The target was ACR, an archaeal protein, possibly represented here by a single domain. Its binding site combined a helical stretch with loops rich in hydrophobic side chains.

Target sequence: MVRKVLKVDNKIIMKKVLFAKTTLERTKGLMFENEKKFDYALVFEFPTESKIRSSLHMLFVFFPIDVLFLNKNKIVVDKVTLTPFTPNYTPKKASKYVIEMPKGKAKGVKLGQKASWD

The starting design was a 74-residue helical minibinder: SVPAEIAALETRFREIVAILAPLFFEGDATEAAVKKRGGATPKQRATLARLKKAQGALGKEVKQILDRIEELRQ

Here is the predicted structure of the unmutated complex.
């Protein structure tokens, strides 16, 4: 389960990765998650590269998080820290992947860098 | 069937999330207006109370739906 790590430009950012692949998993995201159990990057893969369809909510997410938005080539095109209960955030550029992680973990990540989790 | 029951719950879950988002937008806007004014009017207090009640009820329903889906999937 747990050999995948999140790297950005070959630097490890998170040592544990989980996936939200279904429509339900993507909509649920981190809803009702316990902050103390959030020790992983949650990777969302969307069916298409889109601004609107890669939008996020923080409804019933009780802690702030760092978020990376990636295009289809896994290049970082947007980065934000989202606060609890934010009703919507639409990325600045069309995205195919979104990565949610604990606040602070994306601190050194810059737009244009390449992510991987293999 | 279990797959059909899960599909119905997923549909209801998405419907509730779509209802909740505008409520939280209205709540944020109302709270910002309260802060700018330096206090809530009676109308603003009533609005915030209505929103909190609706958000709480819908949040409870969403939690029950997600728990039921998890139960059905074991």
């Amino acid at each position: 389960m747990v050999r995948k790590v999140l790297k950005v430009d070959n630097k490890i950012i998170m040592k544990k990765v989980l996936f939200a692949k279904t429509t339900l998993e993507r909509t649920k995201g981190l809803m009702f998650e316990n902050e103390k159990k959030f020790d992983y990057a949650l990777v969302f893969e969307f069916p298409t590269e889109s601004k609107i369809r890669s939008s996020l909510h923080m409804l019933f997410v009780f802690f702030p998080i760092d978020v990376l938005f990636l295009n289809k080539n896994k290049i970082v095109v947007d980065k934000v820290t989202l606060t609890p209960f934010t009703p919507n955030y639409t990325p600045k550029k069309a995205s195919k992947y979104v990565i949610e992680m604990p606040k602070g973990k994306a601190k050194g990540v810059k737009l244009g860098q390449k992510a991987s989790w293999d | 069937s279990v797959p059909a029951e899960i599909a119905a719950l997923e549909t209801r879950f998405r419907e509730i999330v779509a209802i909740l988002a505008p409520l939280f937008f209205e709540g944020d806007a109302t709270e910002a207006a309260v802060k700018k004014r330096g206090g809530a009017t009676p109308k603003q207090r009533a609005t915030l109370a209505r929103l909190k009640k609706a958000q709480g009820a819908l949040g409870k329903e969403v939690k029950q739906i997600l728990d039921r889906i998890e139960e059905l999937r074991q």

All structures and binding effects described here were computed, and only experiments could confirm them. Each mutant was made from, and compared with, the best design so far.

## Mutant 1: V17I and F24L

In the binder's first helix, V17 rested against target T27, and F24 against target L59, F85 and P87. With V17I and F24L, predicted affinity was lower. The mutant could not be placed reliably on the target, and neither replacement could be blamed alone.

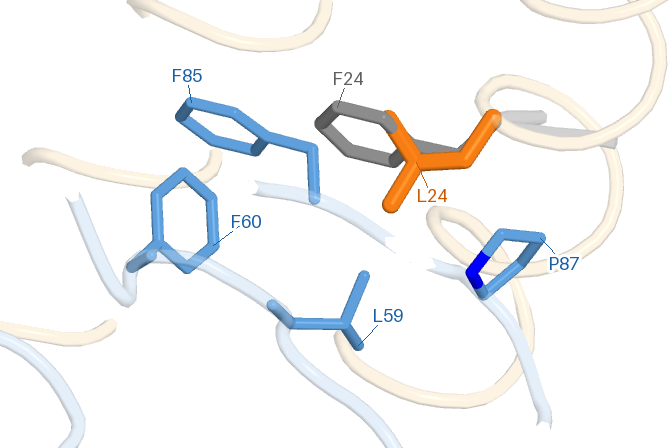
F24L near target L59, F60, F85 and P87, with the old side chain gray, the new one orange and target residues blue. These views use one predicted model apiece and draw its polar contacts as dashes; the text counts only contacts that most of the models share.

## Mutant 2: E10W and V62F

E10W and V62F put aromatic rings where the binder had touched target L24 and F32, respectively. The modelled interaction got weaker. No dependable binding arrangement emerged, perhaps because one or both rings crowded the interface.

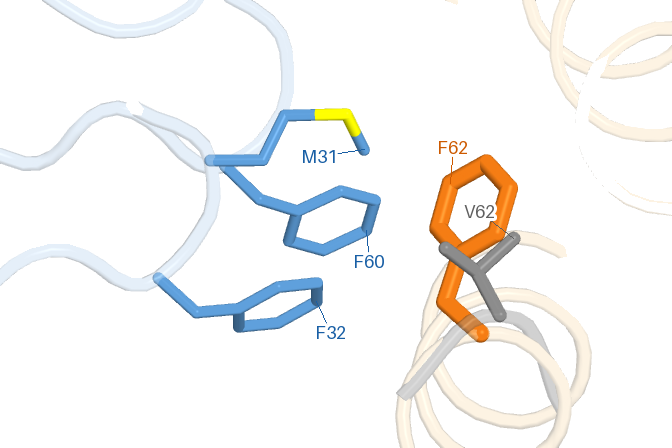
V62F, overlaid on the earlier design's pose, near target M31, F32 and F60.

## Mutant 3: R14V and F25M

R14V replaced an arginine that grazed target T23, and F25M a ring lying against target P87 and N88. This mutant was predicted to bind more tightly and was carried forward. Binder V14 brushed target T27, while M25 kept the contact with target P87. Elsewhere, binder V17 gained target M31 and binder L20 lost target F60, suggesting that the pair had shifted how the helix sat.

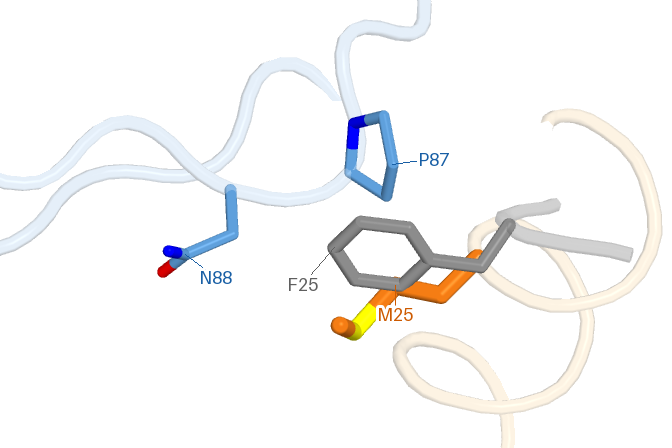
F25M beside target P87 and N88.

## Mutant 4: Q55S

Q55S shortened a second-helix residue that lightly touched target F60. The mutant underperformed in silico. Serine kept that faint contact, but binder F24 lost its packing against target F60, so the cost may have been indirect.

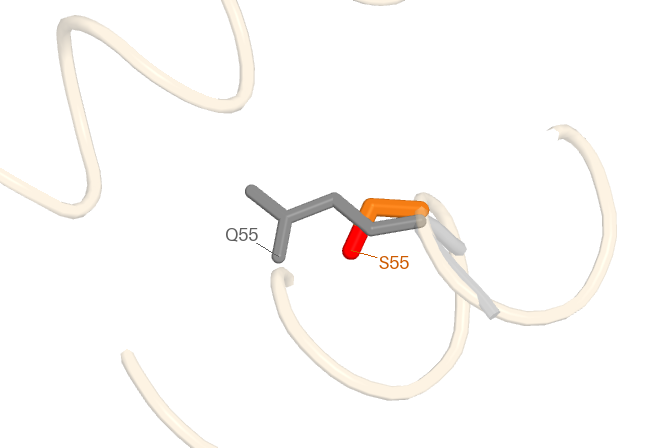
Q55S, with no target residue close enough to show.

## Mutant 5: F13L and R73M

Binder F13 nestled among target L24, T27, K28 and M31, while binder R73 just reached target L24. After F13L and R73M, predicted affinity was far lower. The binding position was uncertain; leucine may have been too small to stand in for the ring, although R73M could have contributed.

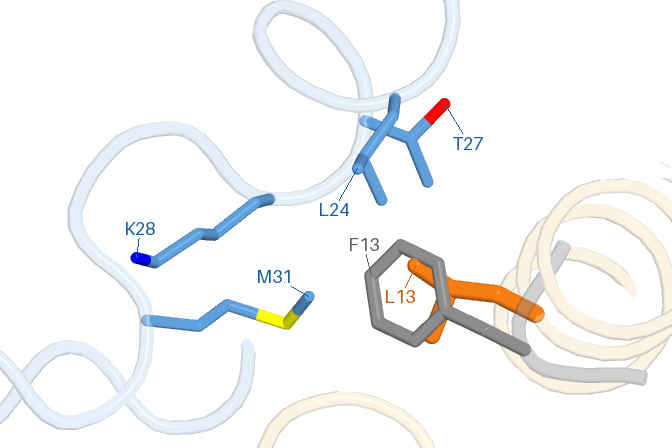
F13L among target L24, T27, K28 and M31.

## Mutant 6: V62A

V62A trimmed a second-helix valine that lay against target F32. The modelled interaction got much stronger, making this the best design so far. Alanine still met target F32, while binder V14 and L20 gained packing against target T27 and F60, respectively. A smaller side chain probably let the binder settle closer, consistent with the poorer result when mutant 2 carried phenylalanine here.

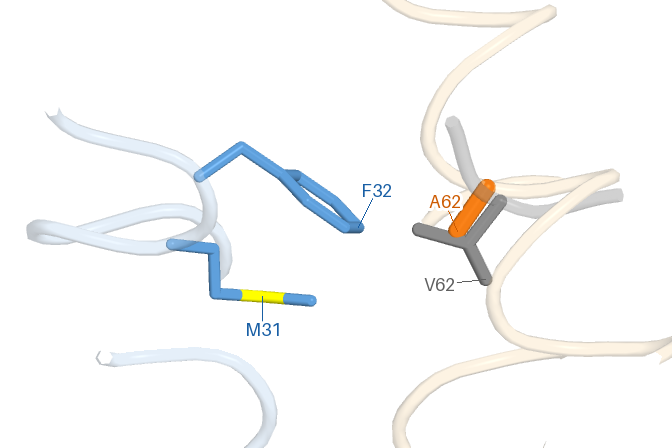
V62A beside target M31 and F32.

## Mutant 7: M25E and G59M

Binder M25 now contacted target P87 and N88, and binder G59 skimmed target F32 and F60. M25E with G59M was expected to reduce affinity greatly. Glutamate retained only target P87. The new methionine pressed against both target rings, but binder A62 lost target F32. Added bulk may have wedged the surfaces apart, or the charge may have suited the proline poorly.

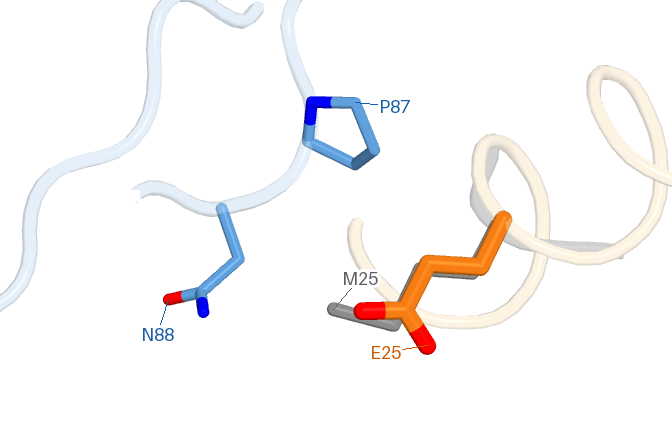
M25E beside target P87 and N88.

## Mutant 8: E10I and F24W

E10I changed a residue touching target L24, and F24W enlarged the ring now seated against target L59, F60 and F85. The mutant was predicted to bind far more weakly. No trustworthy complex resulted. Tryptophan may have been too large, though its effect was not separated from that of E10I.

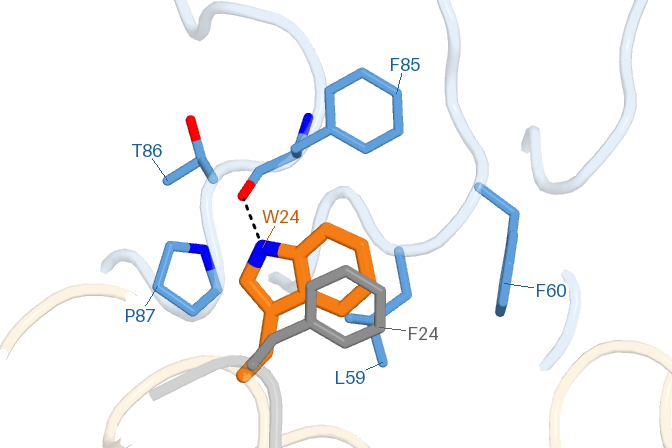
F24W near target L59, F60, F85, T86 and P87.

## Mutant 9: Q55I and L66W

In the binder's second helix, Q55 grazed target F60, and L66 leaned on target K28 and F32. With Q55I and L66W, predicted affinity was much lower. Isoleucine stayed in marginal contact, while tryptophan met target L24 and K28 but left F32. Losing that hydrophobic partner plausibly contributed.

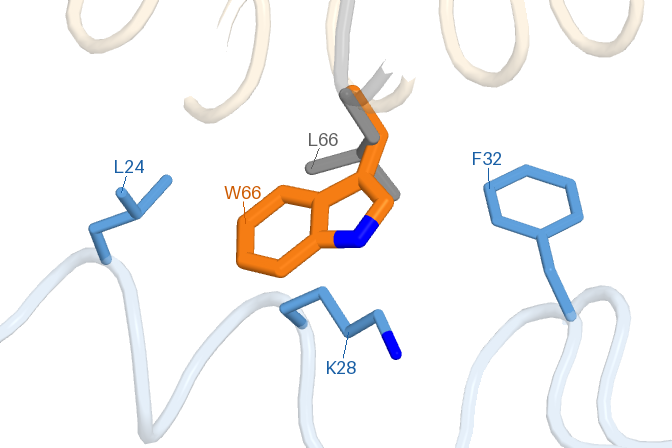
L66W near target L24, K28 and F32.

## Mutant 10: F24I

F24I alone replaced the ring that touched target L59, F60 and F85. The modelled interaction got far weaker. Isoleucine contacted target L59 and P87 but neither phenylalanine, suggesting that a short, branched side chain could not span this aromatic patch.

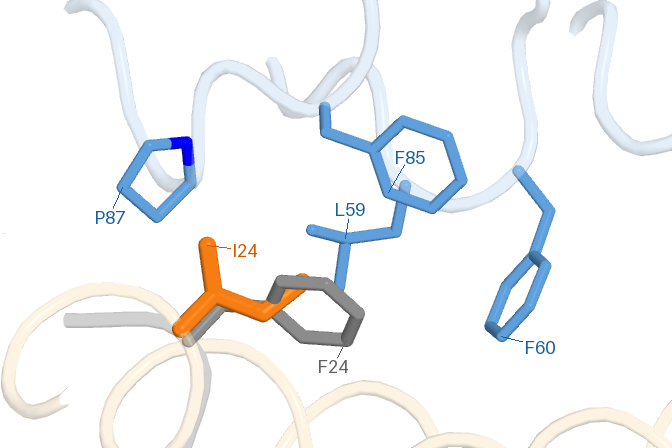
F24I near target L59, F60, F85 and P87.

## Mutant 11: F13V and L20M

F13V shrank the side chain lying among target L24, T27, K28 and M31, and L20M altered one touching target F60. The pair underperformed in silico by a wide margin. Its contacts could not be assigned with confidence, but loss of the ring was a likely factor, as in mutant 5.

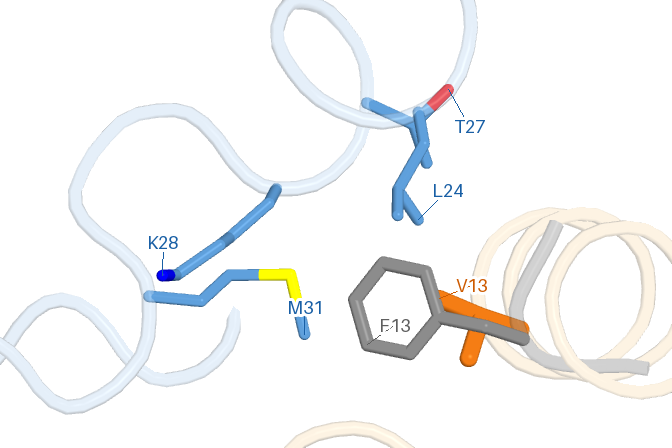
F13V among target L24, T27, K28 and M31.

## Mutant 12: A21I and V34A

Binder A21 lay just within reach of target L59 and P87, whereas binder V34 had no consistent target contact. With A21I and V34A, predicted affinity was higher, and both replacements were kept. Isoleucine still only brushed the same residues, alanine made no steady contact, and binder M25 lost target N88. The contacts did not explain the gain.

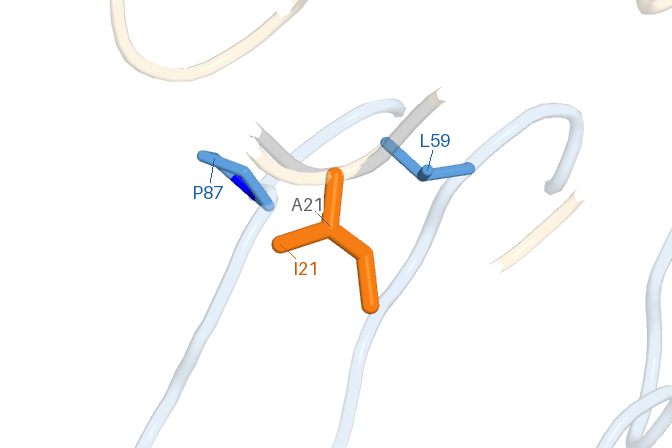
A21I beside target L59 and P87.

## Mutant 13: L66F

L66F replaced the leucine bridging target K28 and F32. This single replacement was expected to reduce affinity sharply. Phenylalanine kept only target K28, and binder A62 also lost target F32. As with tryptophan, the rigid ring probably fitted poorly in a space that accommodated leucine.

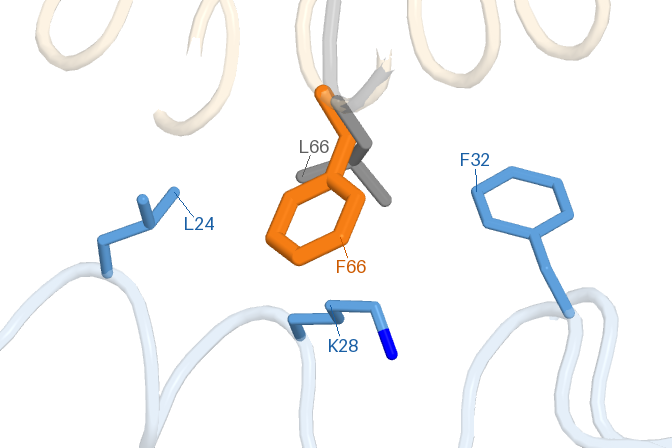
L66F near target L24, K28 and F32.

## Mutant 14: P3Q and A57R

P3Q and A57R changed one residue in each binder helix, neither in lasting contact with the target. Predicted affinity was essentially unchanged, and the pair was not kept. The new side chains also stayed off the interface, which likely explained the result.

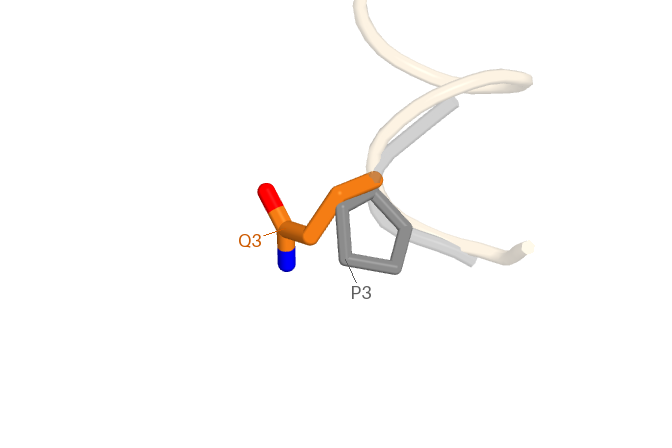
P3Q, with no target residue near enough to show.

## Mutant 15: G59M and L66Y

G59M enlarged the glycine skirting target F32 and F60, and L66Y replaced the leucine against target K28 and F32. The mutant was predicted to bind much more weakly. Its placement was unreliable, but both replacements added bulk near target F32, making crowding a reasonable inference.

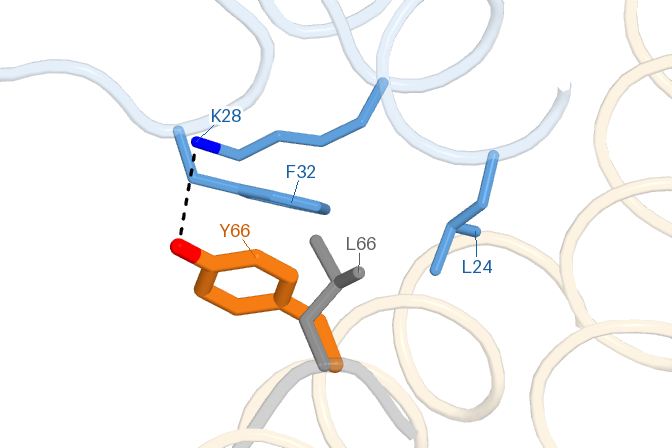
L66Y near target L24, K28 and F32.

## Mutant 16: F13Q and F24L

F13Q removed the ring facing target L24, T27, K28 and M31, while F24L removed the one facing target L59, F60 and F85. The modelled interaction got much weaker. No well-defined complex was obtained, possibly because both hydrophobic patches had lost their aromatic partners.

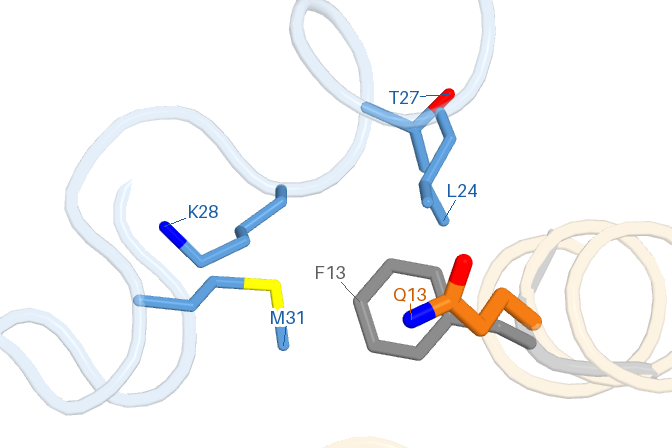
F13Q, overlaid on the earlier design's pose, among target L24, T27, K28 and M31.

## Mutant 17: F24I

F24I was tried again, now alongside the retained A21I and V34A, with the original ring still against target L59, F60 and F85. Predicted affinity was far lower. Isoleucine again reached only target L59 and P87, and binder D28 lost target P87. The neighboring binder I21 apparently could not compensate for the missing ring.

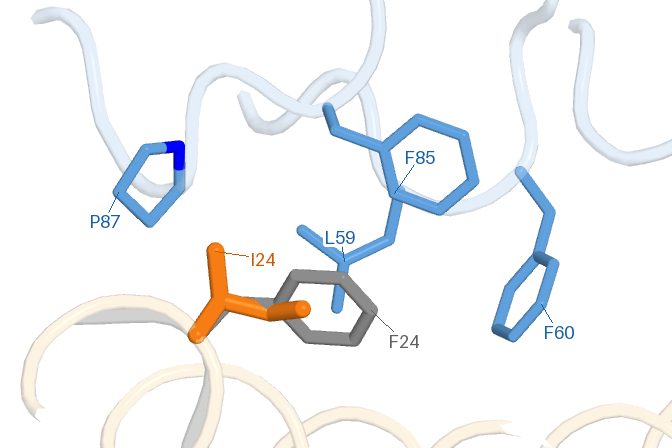
F24I beside target L59, F60, F85 and P87.

## The final design

Mutant 12 was the best overall and far outperformed the starting design in silico. It carried R14V, A21I, F25M, V34A and V62A, and its interface was predicted with confidence.

Final sequence: SVPAEIAALETRFVEIVAILIPLFMEGDATEAAAKKRGGATPKQRATLARLKKAQGALGKEAKQILDRIEELRQ

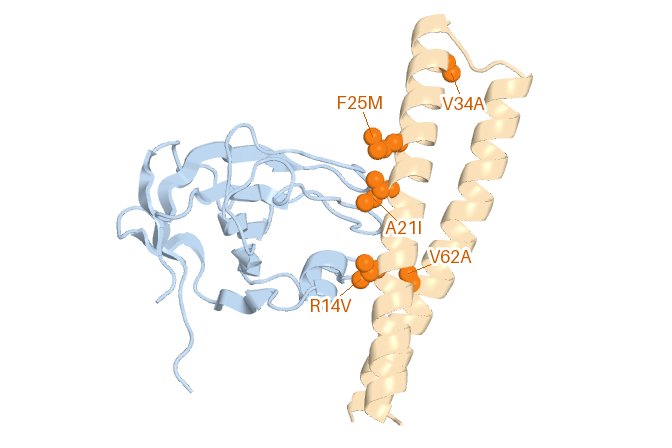
The final complex, with the target pale blue, the binder pale orange and side chains that differ from the start as orange spheres.

The predictions favored two phenylalanine anchors on the binder's first helix: F13 against target L24, T27, K28 and M31, and F24 against target L59, F60 and F85. Every mutant that replaced either fared worse, although only F24 was changed alone. Nonpolar binder residues surrounded them, with V14 and V17 at target T27, L20 at target F60 and M25 at target P87.

On the second helix, the predictions favored compact side chains around target F32: alanine at binder position 62, leucine at 66 and, less certainly, glycine at 59. They argued against aromatic rings at 66 and serine at 55. On the weaker evidence of paired replacements, they also argued against added bulk at 62 and a negative charge at 25.